The target is ribonuclease VapC from Actinomycetes.

Target sequence: MSERRQCGLLDTCVVIDLPQIDPELLPFEVAVPSMVLAELSQGVAMAKDPVQMLARAQRLADVEAEFTALPFDREAARRFGTLIALTIQAKRDPRPRRMGLMIAATAAAHGLPLYTRNADDFIGLEQGIEVIAV

Starting minibinder sequence: MDLDELKRLFDEFDKALDAGDEEAAFKAIKKIVELFDENEPSDEEQVEFFLAMMGLDYKEFKEFLKKQ

Structure prediction before any mutation:
Amino acid sequence: MSERRQCGLLDTCVVIDLPQIDPELLPFEVAVPSMVLAELSQGVAMAKDPVQMLARAQRLADVEAEFTALPFDREAARRFGTLIALTIQAKRDPRPRRMGLMIAATAAAHGLPLYTRNADDFIGLEQGIEVIAV
Amino acid sequence: MDLDELKRLFDEFDKALDAGDEEAAFKAIKKIVELFDENEPSDEEQVEFFLAMMGLDYKEFKEFLKKQ
Repeated sequence: MSERRQCGLLDTCVVIDLPQIDPELLPFEVAVPSMVLAELSQGVAMAKDPVQMLARAQRLADVEAEFTALPFDREAARRFGTLIALTIQAKRDPRPRRMGLMIAATAAAHGLPLYTRNADDFIGLEQGIEVIAV
Repeated sequence: MDLDELKRLFDEFDKALDAGDEEAAFKAIKKIVELFDENEPSDEEQVEFFLAMMGLDYKEFKEFLKKQ
């Protein structure tokens, strides 16, 4: 039984899956990156029919009302630049994971662990990012 | 924040990577960081920037939502 963290930043997959995740696996206080709001907005635009669109729009509104959105600010940008540079120096293309690197940089800038379904995406970056698999 | 400039810098970065030009890629990412050092985006500008990276026009999207 892992000790729950006081605060943490949730990535998009965790926000989407939130109702199915055991609360004991989550921090006491939840923050979401501003990028999650953009991803949810994309989901509204990509809805297949009006019923799905309205459901997704309601979900977006609920997330906006319930959670503190943490910005991709100047400190996050500096950390992102470092992660990009390190990725290029490792001869890897950062573009497929650009959004995830921005979210990770946001967590690091605020001194928060990042909660994710995809902890393997952050292998090699652990010095600058605390990642918790859920 | 100058969101049009931010978009151009990401395009510059992507083109540098397509060309295998790591020096140009590093220059582009440095310029992106400097843009944030000079001007932090507002909450609305954050969403607009991220939607643009996903290929969505923020103003058209907001107008779409208002028609509901």

All structures and binding effects described here are computed; none has been measured.

Is F26Y expected to increase the affinity of the starting binder, our first parent, for the target?

Prediction: No; no change is expected. In the binder's second helix, Y26 rests on target A85 and I88 just as F26 does. The ring seems to do the work, with the hydroxyl adding little. The parent stays until a mutant improves on it.

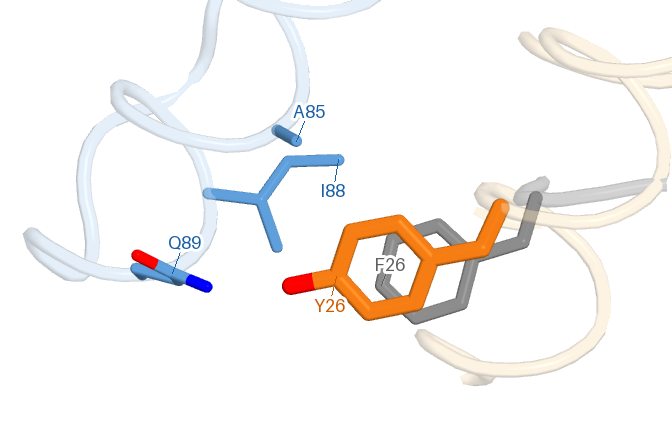
F26Y near target A85, I88 and Q89, with the old side chain gray, the new one orange and target residues blue. Only one of the repeated predictions is pictured each time, with dashes for its possible hydrogen bonds; the text goes by what most predictions agree on, which may be fewer bonds.

What would you expect D37K/M53Y/M54K to do to the strength of binding, if anything?

Prediction: Probably weaken it. D37K, in the second helix, removes a salt bridge to target R78 and brings a positive charge near target R74. In the third helix, binder Y53 and K54 hydrogen-bond to target R98 and Q42 respectively, but give up the methionines' packing on target M102, A38, E39 and M99. Either the charge reversal or the lost nonpolar contact could be responsible.

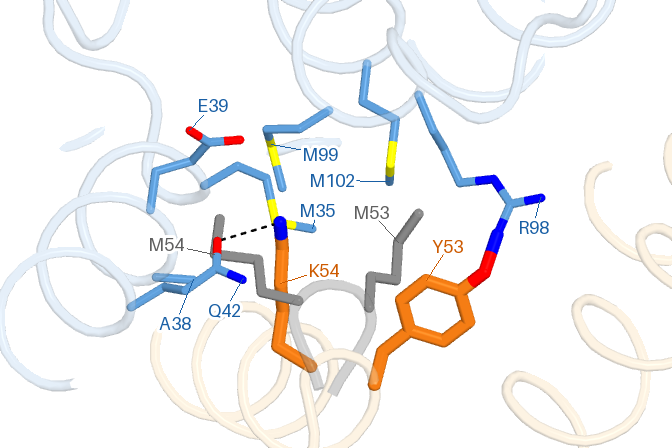
M54K and M53Y beside target A38, Q42, R98, M99 and M102.

Would F50A be a gain or a loss for binding to the target?

Prediction: Neither one. This is surprising, since F50 in the binder's third helix lies against target S34, M35, A38, F72 and M102, whereas alanine reaches only M99. Binder F49 picks up target M35, which may partly compensate.

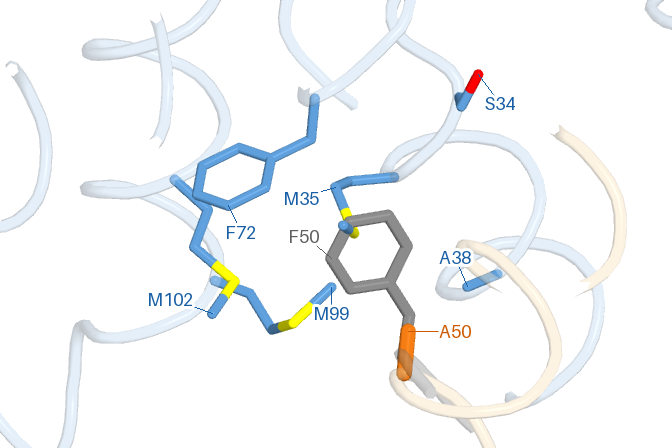
F50A among target S34, M35, A38, F72, M99 and M102.

Assess whether M54Y damages binding to the target.

Prediction: It doesn't; binding is stable. Tyrosine keeps the methionine's contacts with target A38, E39, Q42 and M99, while binder F61 shifts from target A45 to L60. There appears to be room for a ring at this position, but no reward for one.

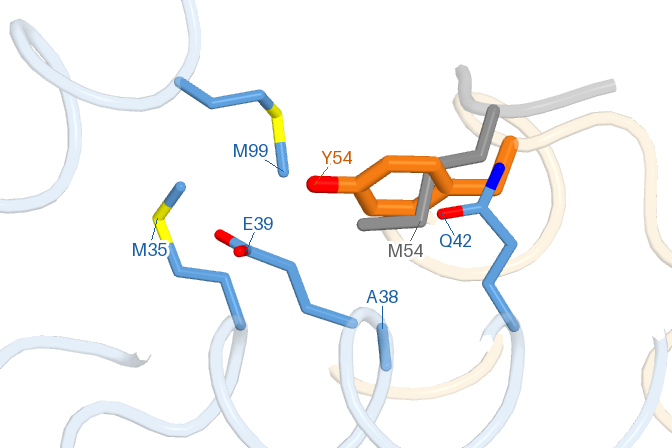
M54Y beside target A38, E39, Q42 and M99.

Does L17F/F36M/F49L strengthen the binding of the binder to the target?

Prediction: No, binding gets weaker. In the binder's first helix, F17 exchanges target I88 for D93 while staying on P94 and R95. Binder M36 loses target R74, although L49 adds M35 and F72. Backbone hydrogen bonds from binder D14 to target R95 and from binder E40 to target R74 also disappear. A poorer fit at these target loops may outweigh the added packing, but no single change can be blamed.

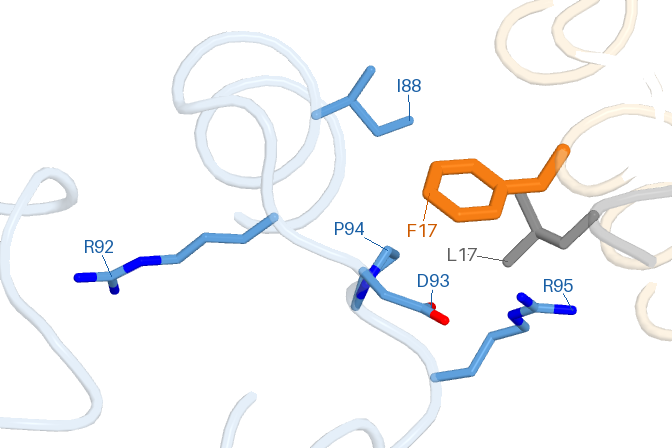
L17F near target I88, D93, P94 and R95.

Does D37E/F61M/L65E disrupt the binder's association with the target?

Prediction: No, association is unaffected. Binder E37 only grazes target R74 and R78, without the aspartate's salt bridge. In the fourth helix, M61 keeps target A45 but loses S41 and V44, and L65E removes a marginal contact with V44. These losses do not explain the unchanged outcome, unless the contacts contribute little.

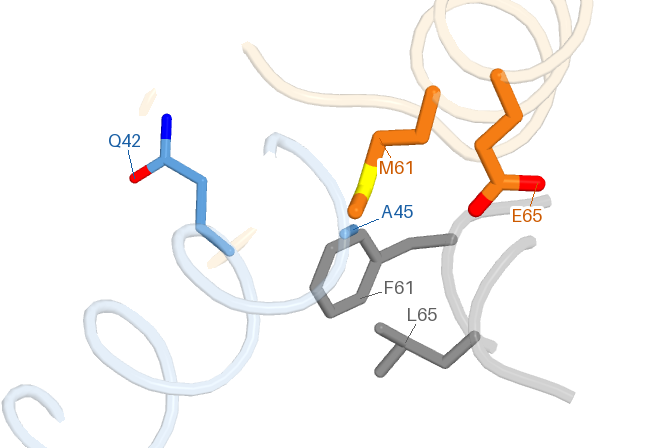
F61M and L65E near target Q42 and A45, with the old binder laid onto the new pose.

Is E40R/F49W/Q68M expected to raise the binder's affinity?

Prediction: No; a decrease is expected. E40, in a binder loop, forms a salt bridge and a backbone hydrogen bond with target R74. Arginine loses both and sets like charges side by side. Binder W49 adds target F72, and the terminal M68 adds target L54. Repulsion is a plausible cause, though this mutant does not isolate it.

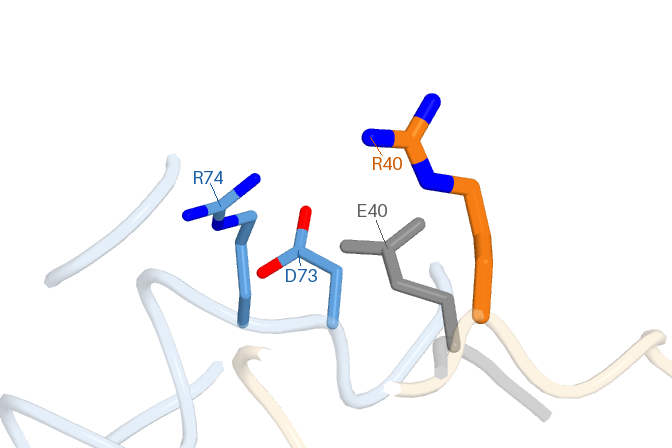
E40R beside target D73 and R74.

What, if anything, should E22D do to the strength of binding?

Prediction: Probably nothing. E22, in the binder's second helix, touches target I88 and forms a salt bridge with K91. The shorter aspartate keeps only the I88 contact, suggesting that the bridge is worth little.

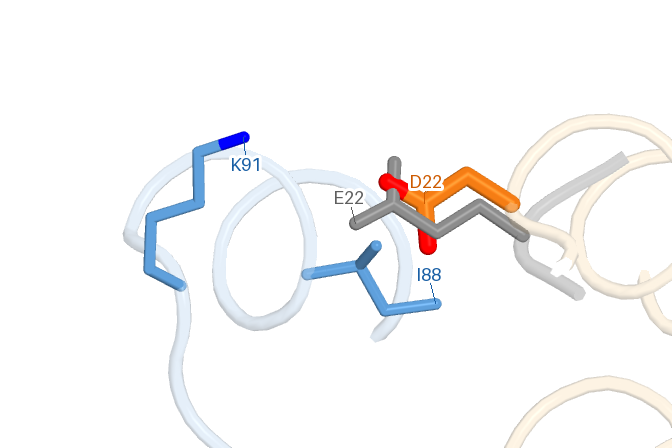
E22D beside target I88 and K91.

Would E22L be a gain or a loss for binding?

Prediction: Neither one. Leucine also keeps target I88 and cannot pair with K91. Elsewhere, binder I29 slips off target F80 and G81, and binder Q68 off target M53. A hydrophobic side chain at position 22 seems to offer no net advantage.

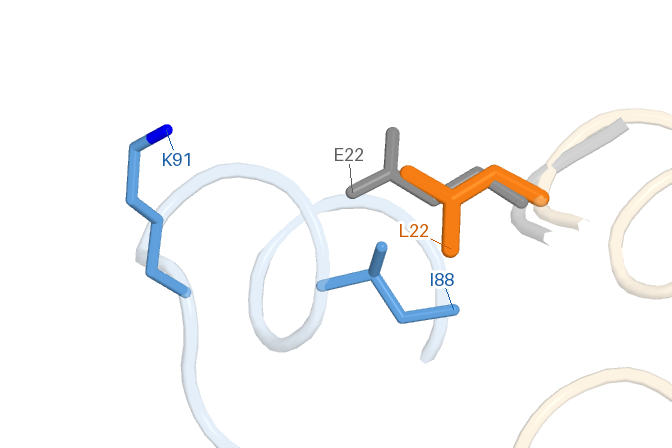
E22L next to target I88 and K91.

Assess whether M53Y by itself damages binding.

Prediction: It does; binding suffers greatly. Binder M53 packs against target R98 and M102. Tyrosine hydrogen-bonds to R98 but leaves M102, and binder E40 and F61 lose contacts too. A flexible, nonpolar chain probably fits here better than a rigid ring with a polar tip. The contacts do not explain why the loss is greater than in D37K/M53Y/M54K.

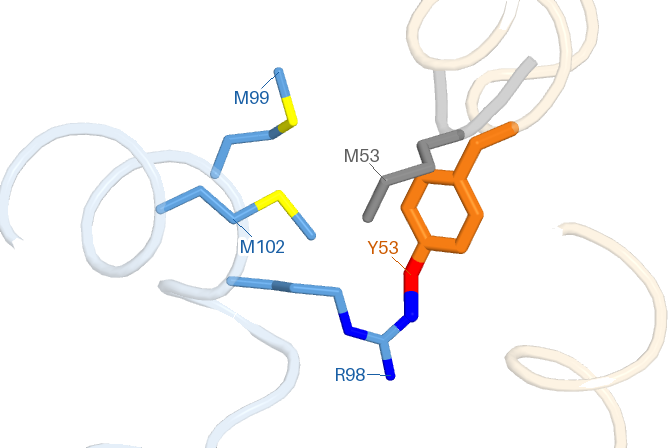
M53Y beside target R98, M99 and M102.

Does F10M strengthen binding to the target?

Prediction: No, binding gets much weaker. From the binder's first helix, F10 spans target F80, R98 and M102, while methionine retains only R98. Binder I29, E40 and L51 also shed contacts. Hydrophobicity alone appears insufficient here, and the broad aromatic face is probably what fills the site.

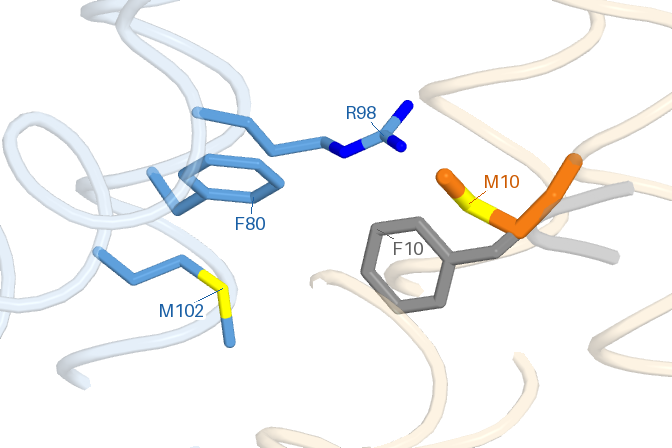
F10M among target F80, R98 and M102.

Does A25L disrupt the binder's association with the target?

Prediction: Yes, association is disrupted. In the binder's second helix, alanine only brushes target I88, and leucine does little more with I84 and I88. However, binder F13 moves from target I88 and P94 toward F80 and R98, and binder D14 loses its backbone hydrogen bond to target R95. The added bulk seems to displace useful neighbors.

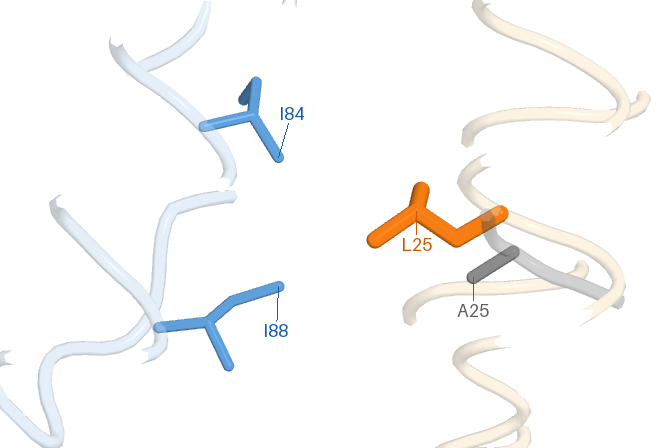
A25L near target I84 and I88.

Is V33Q/E40K/M54H expected to increase affinity for the target?

Prediction: No; no change is expected. Binder Q33 keeps valine's packing on target A77 and R78 and adds a hydrogen bond to the A77 backbone. Binder K40 has no lasting target contact, and H54 holds target Q42 and M99 but releases A38 and E39. The new bond may offset these losses. Even so, E40's salt bridge to target R74 looks dispensable, which tempers the lesson of E40R/F49W/Q68M.

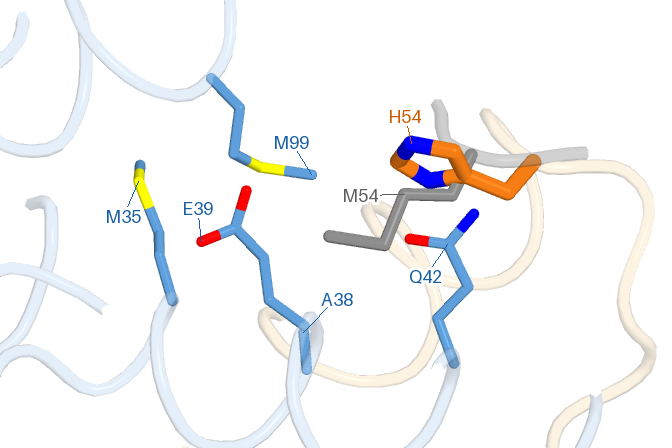
M54H beside target A38, E39, Q42 and M99.

What would you expect E22Q to do to binding strength?

Prediction: Probably nothing. Glutamine preserves the shape of binder E22 and its contact with target I88, but removes the charge. Together with aspartate and leucine, it suggests that the salt bridge to target K91 is optional.

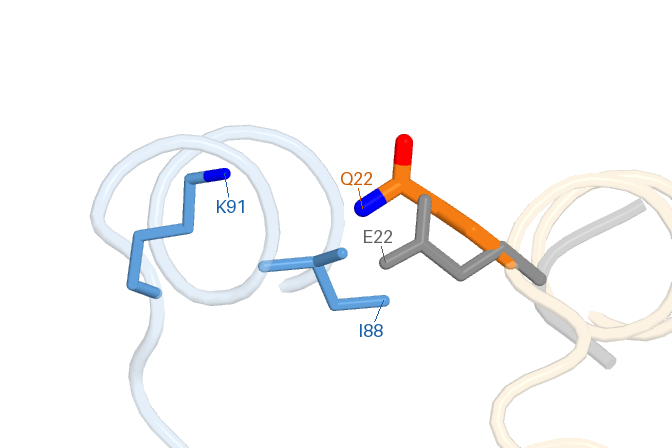
E22Q alongside target I88 and K91.

Would D14W/Q46L/L56S be a gain or a loss for binding?

Prediction: A large loss. The mutant has no reliably modelled position on the target, so its contacts cannot be interpreted. In the parent, D14 forms a salt bridge with target R98 and a backbone hydrogen bond with R95. Binder Q46 hydrogen-bonds to the backbone of target F72, and binder L56 rests on target Q42 and A45. Disturbing any of these could contribute.

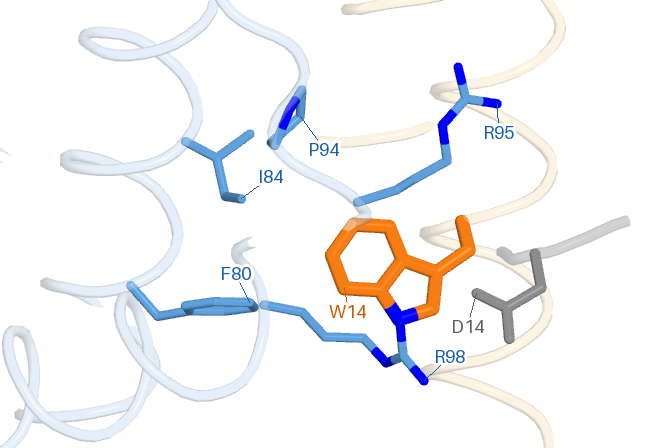
D14W near target F80, I84, P94, R95 and R98.

Assess whether L56Y damages binding to the target.

Prediction: It doesn't; binding is stable. In the loop after the binder's third helix, tyrosine keeps target Q42 but loses A45. Binder F64 gains target V44 and A45, while binder L51, M54 and Q68 lose contacts. This end of the interface seems able to rearrange at little cost.

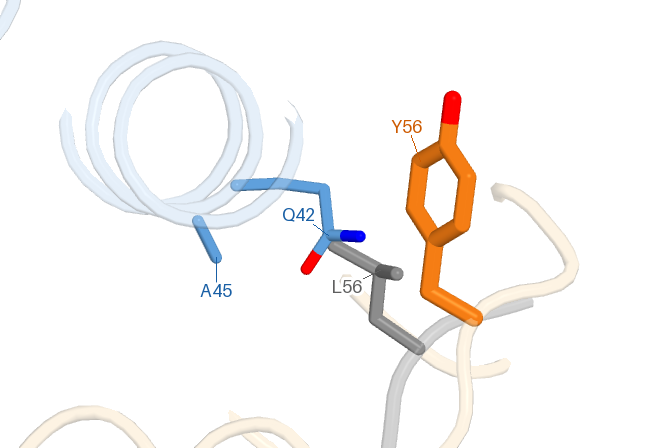
L56Y beside target Q42 and A45.

Does Q46L by itself strengthen the binding of the binder to the target?

Prediction: Yes, it strengthens binding. In the binder's third helix, leucine gives up glutamine's contact with target P71 and its hydrogen bond to the F72 backbone, and packs on M35 and F72. Binder D43 and L51 gain target P71 and S41 respectively, while binder F50 leaves target M35, A38 and F72. Covering this nonpolar patch with leucine is probably worth more than the hydrogen bond. The earlier loss with D14W/Q46L/L56S now points toward D14W, L56S or the combination. Q46L is carried into the new parent.

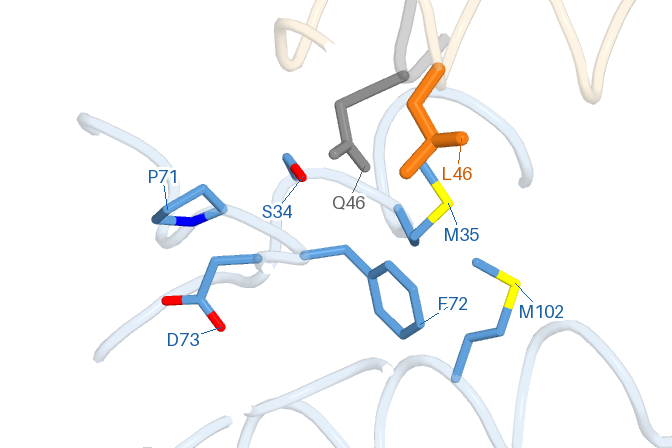
Q46L among target S34, M35, P71 and F72.

Does V47A/M54L/F61Y disrupt this parent's association with the target?

Prediction: Yes, association is disrupted. Binder V47 packs on target M35 and A38, which alanine no longer reaches, and binder L46 also loses M35. Binder L54 retains target Q42. Binder Y61 exchanges target V44 for S41 and A45, hydrogen-bonding to S41. Thinner packing around target M35 is a plausible cause, though the changes are not separated. The Q46L parent stays.

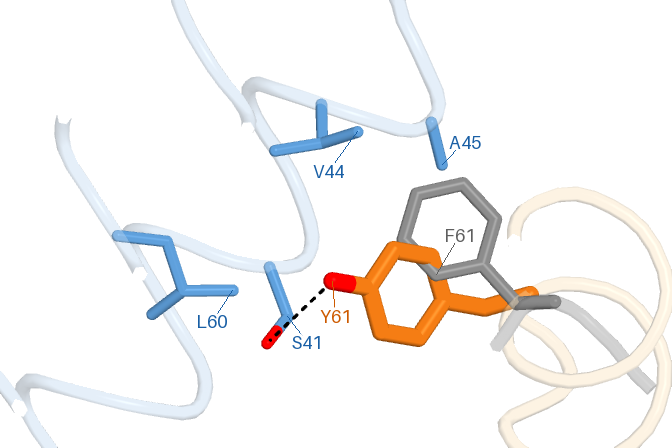
F61Y near target S41, V44, A45 and L60.

Is F26Y/I29L/D37E expected to increase the affinity of the binder for the target?

Prediction: Yes, an increase is expected. All three changes lie in the binder's second helix. Y26 keeps target A85 and I88, and L29 trades target F80 for A85 while holding G81 and I84. E37 keeps the salt bridge to target R78, packs on R74 and R78, and forms a backbone hydrogen bond with R74, as binder E40 loses its own. The helix may simply sit better against the target. F26Y was neutral alone and D37E appeared in a neutral mutant, both on the earlier parent, so no one change can take the credit. All three are carried forward.

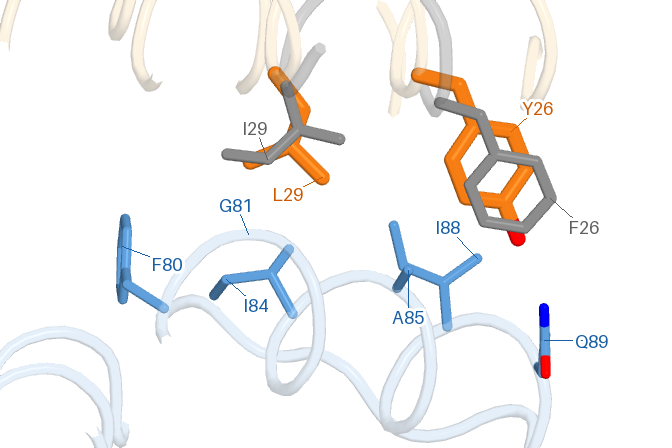
I29L and F26Y along target F80, G81, I84, A85 and I88.

The best design overall is F26Y/I29L/D37E/Q46L. It has a confidently modelled interface and is predicted to bind far better than the starting binder.

Final sequence: MDLDELKRLFDEFDKALDAGDEEAAYKALKKIVELFEENEPSDEELVEFFLAMMGLDYKEFKEFLKKQ

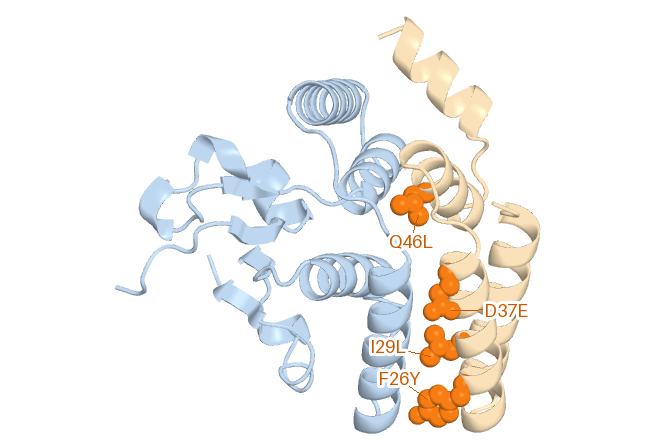
The final complex, with the target pale blue, the binder pale orange and side chains that differ from the start as orange spheres.

For this target, the predictions favor well-fitted nonpolar side chains, with acidic residues facing its arginines. The clearest preferences are phenylalanine at binder position 10, against target F80 and R98, and leucine at 46, near target M35. They also favor methionine over tyrosine at binder 53, although it has no steady target contact in the final model, and a small residue at 25.

Binder F13, L17, Y26 and L29 cover the target surface around I84, A85, I88 and P94, while binder F36 and V47 pack near target F72 and A38 respectively. Binder D14, D18 and E37 pair with target R98, R95 and R78. Most of these are supported only by modelled contacts or combined changes. Binder positions 22, 26, 50, 54 and 56 tolerate the single changes tried on the starting design.

The predictions discourage crowding position 25, removing the ring at 10 and trading nonpolar packing for a hydrogen bond at 46 or 53. Less certainly, they argue against shrinking 47 or removing the acid at 14.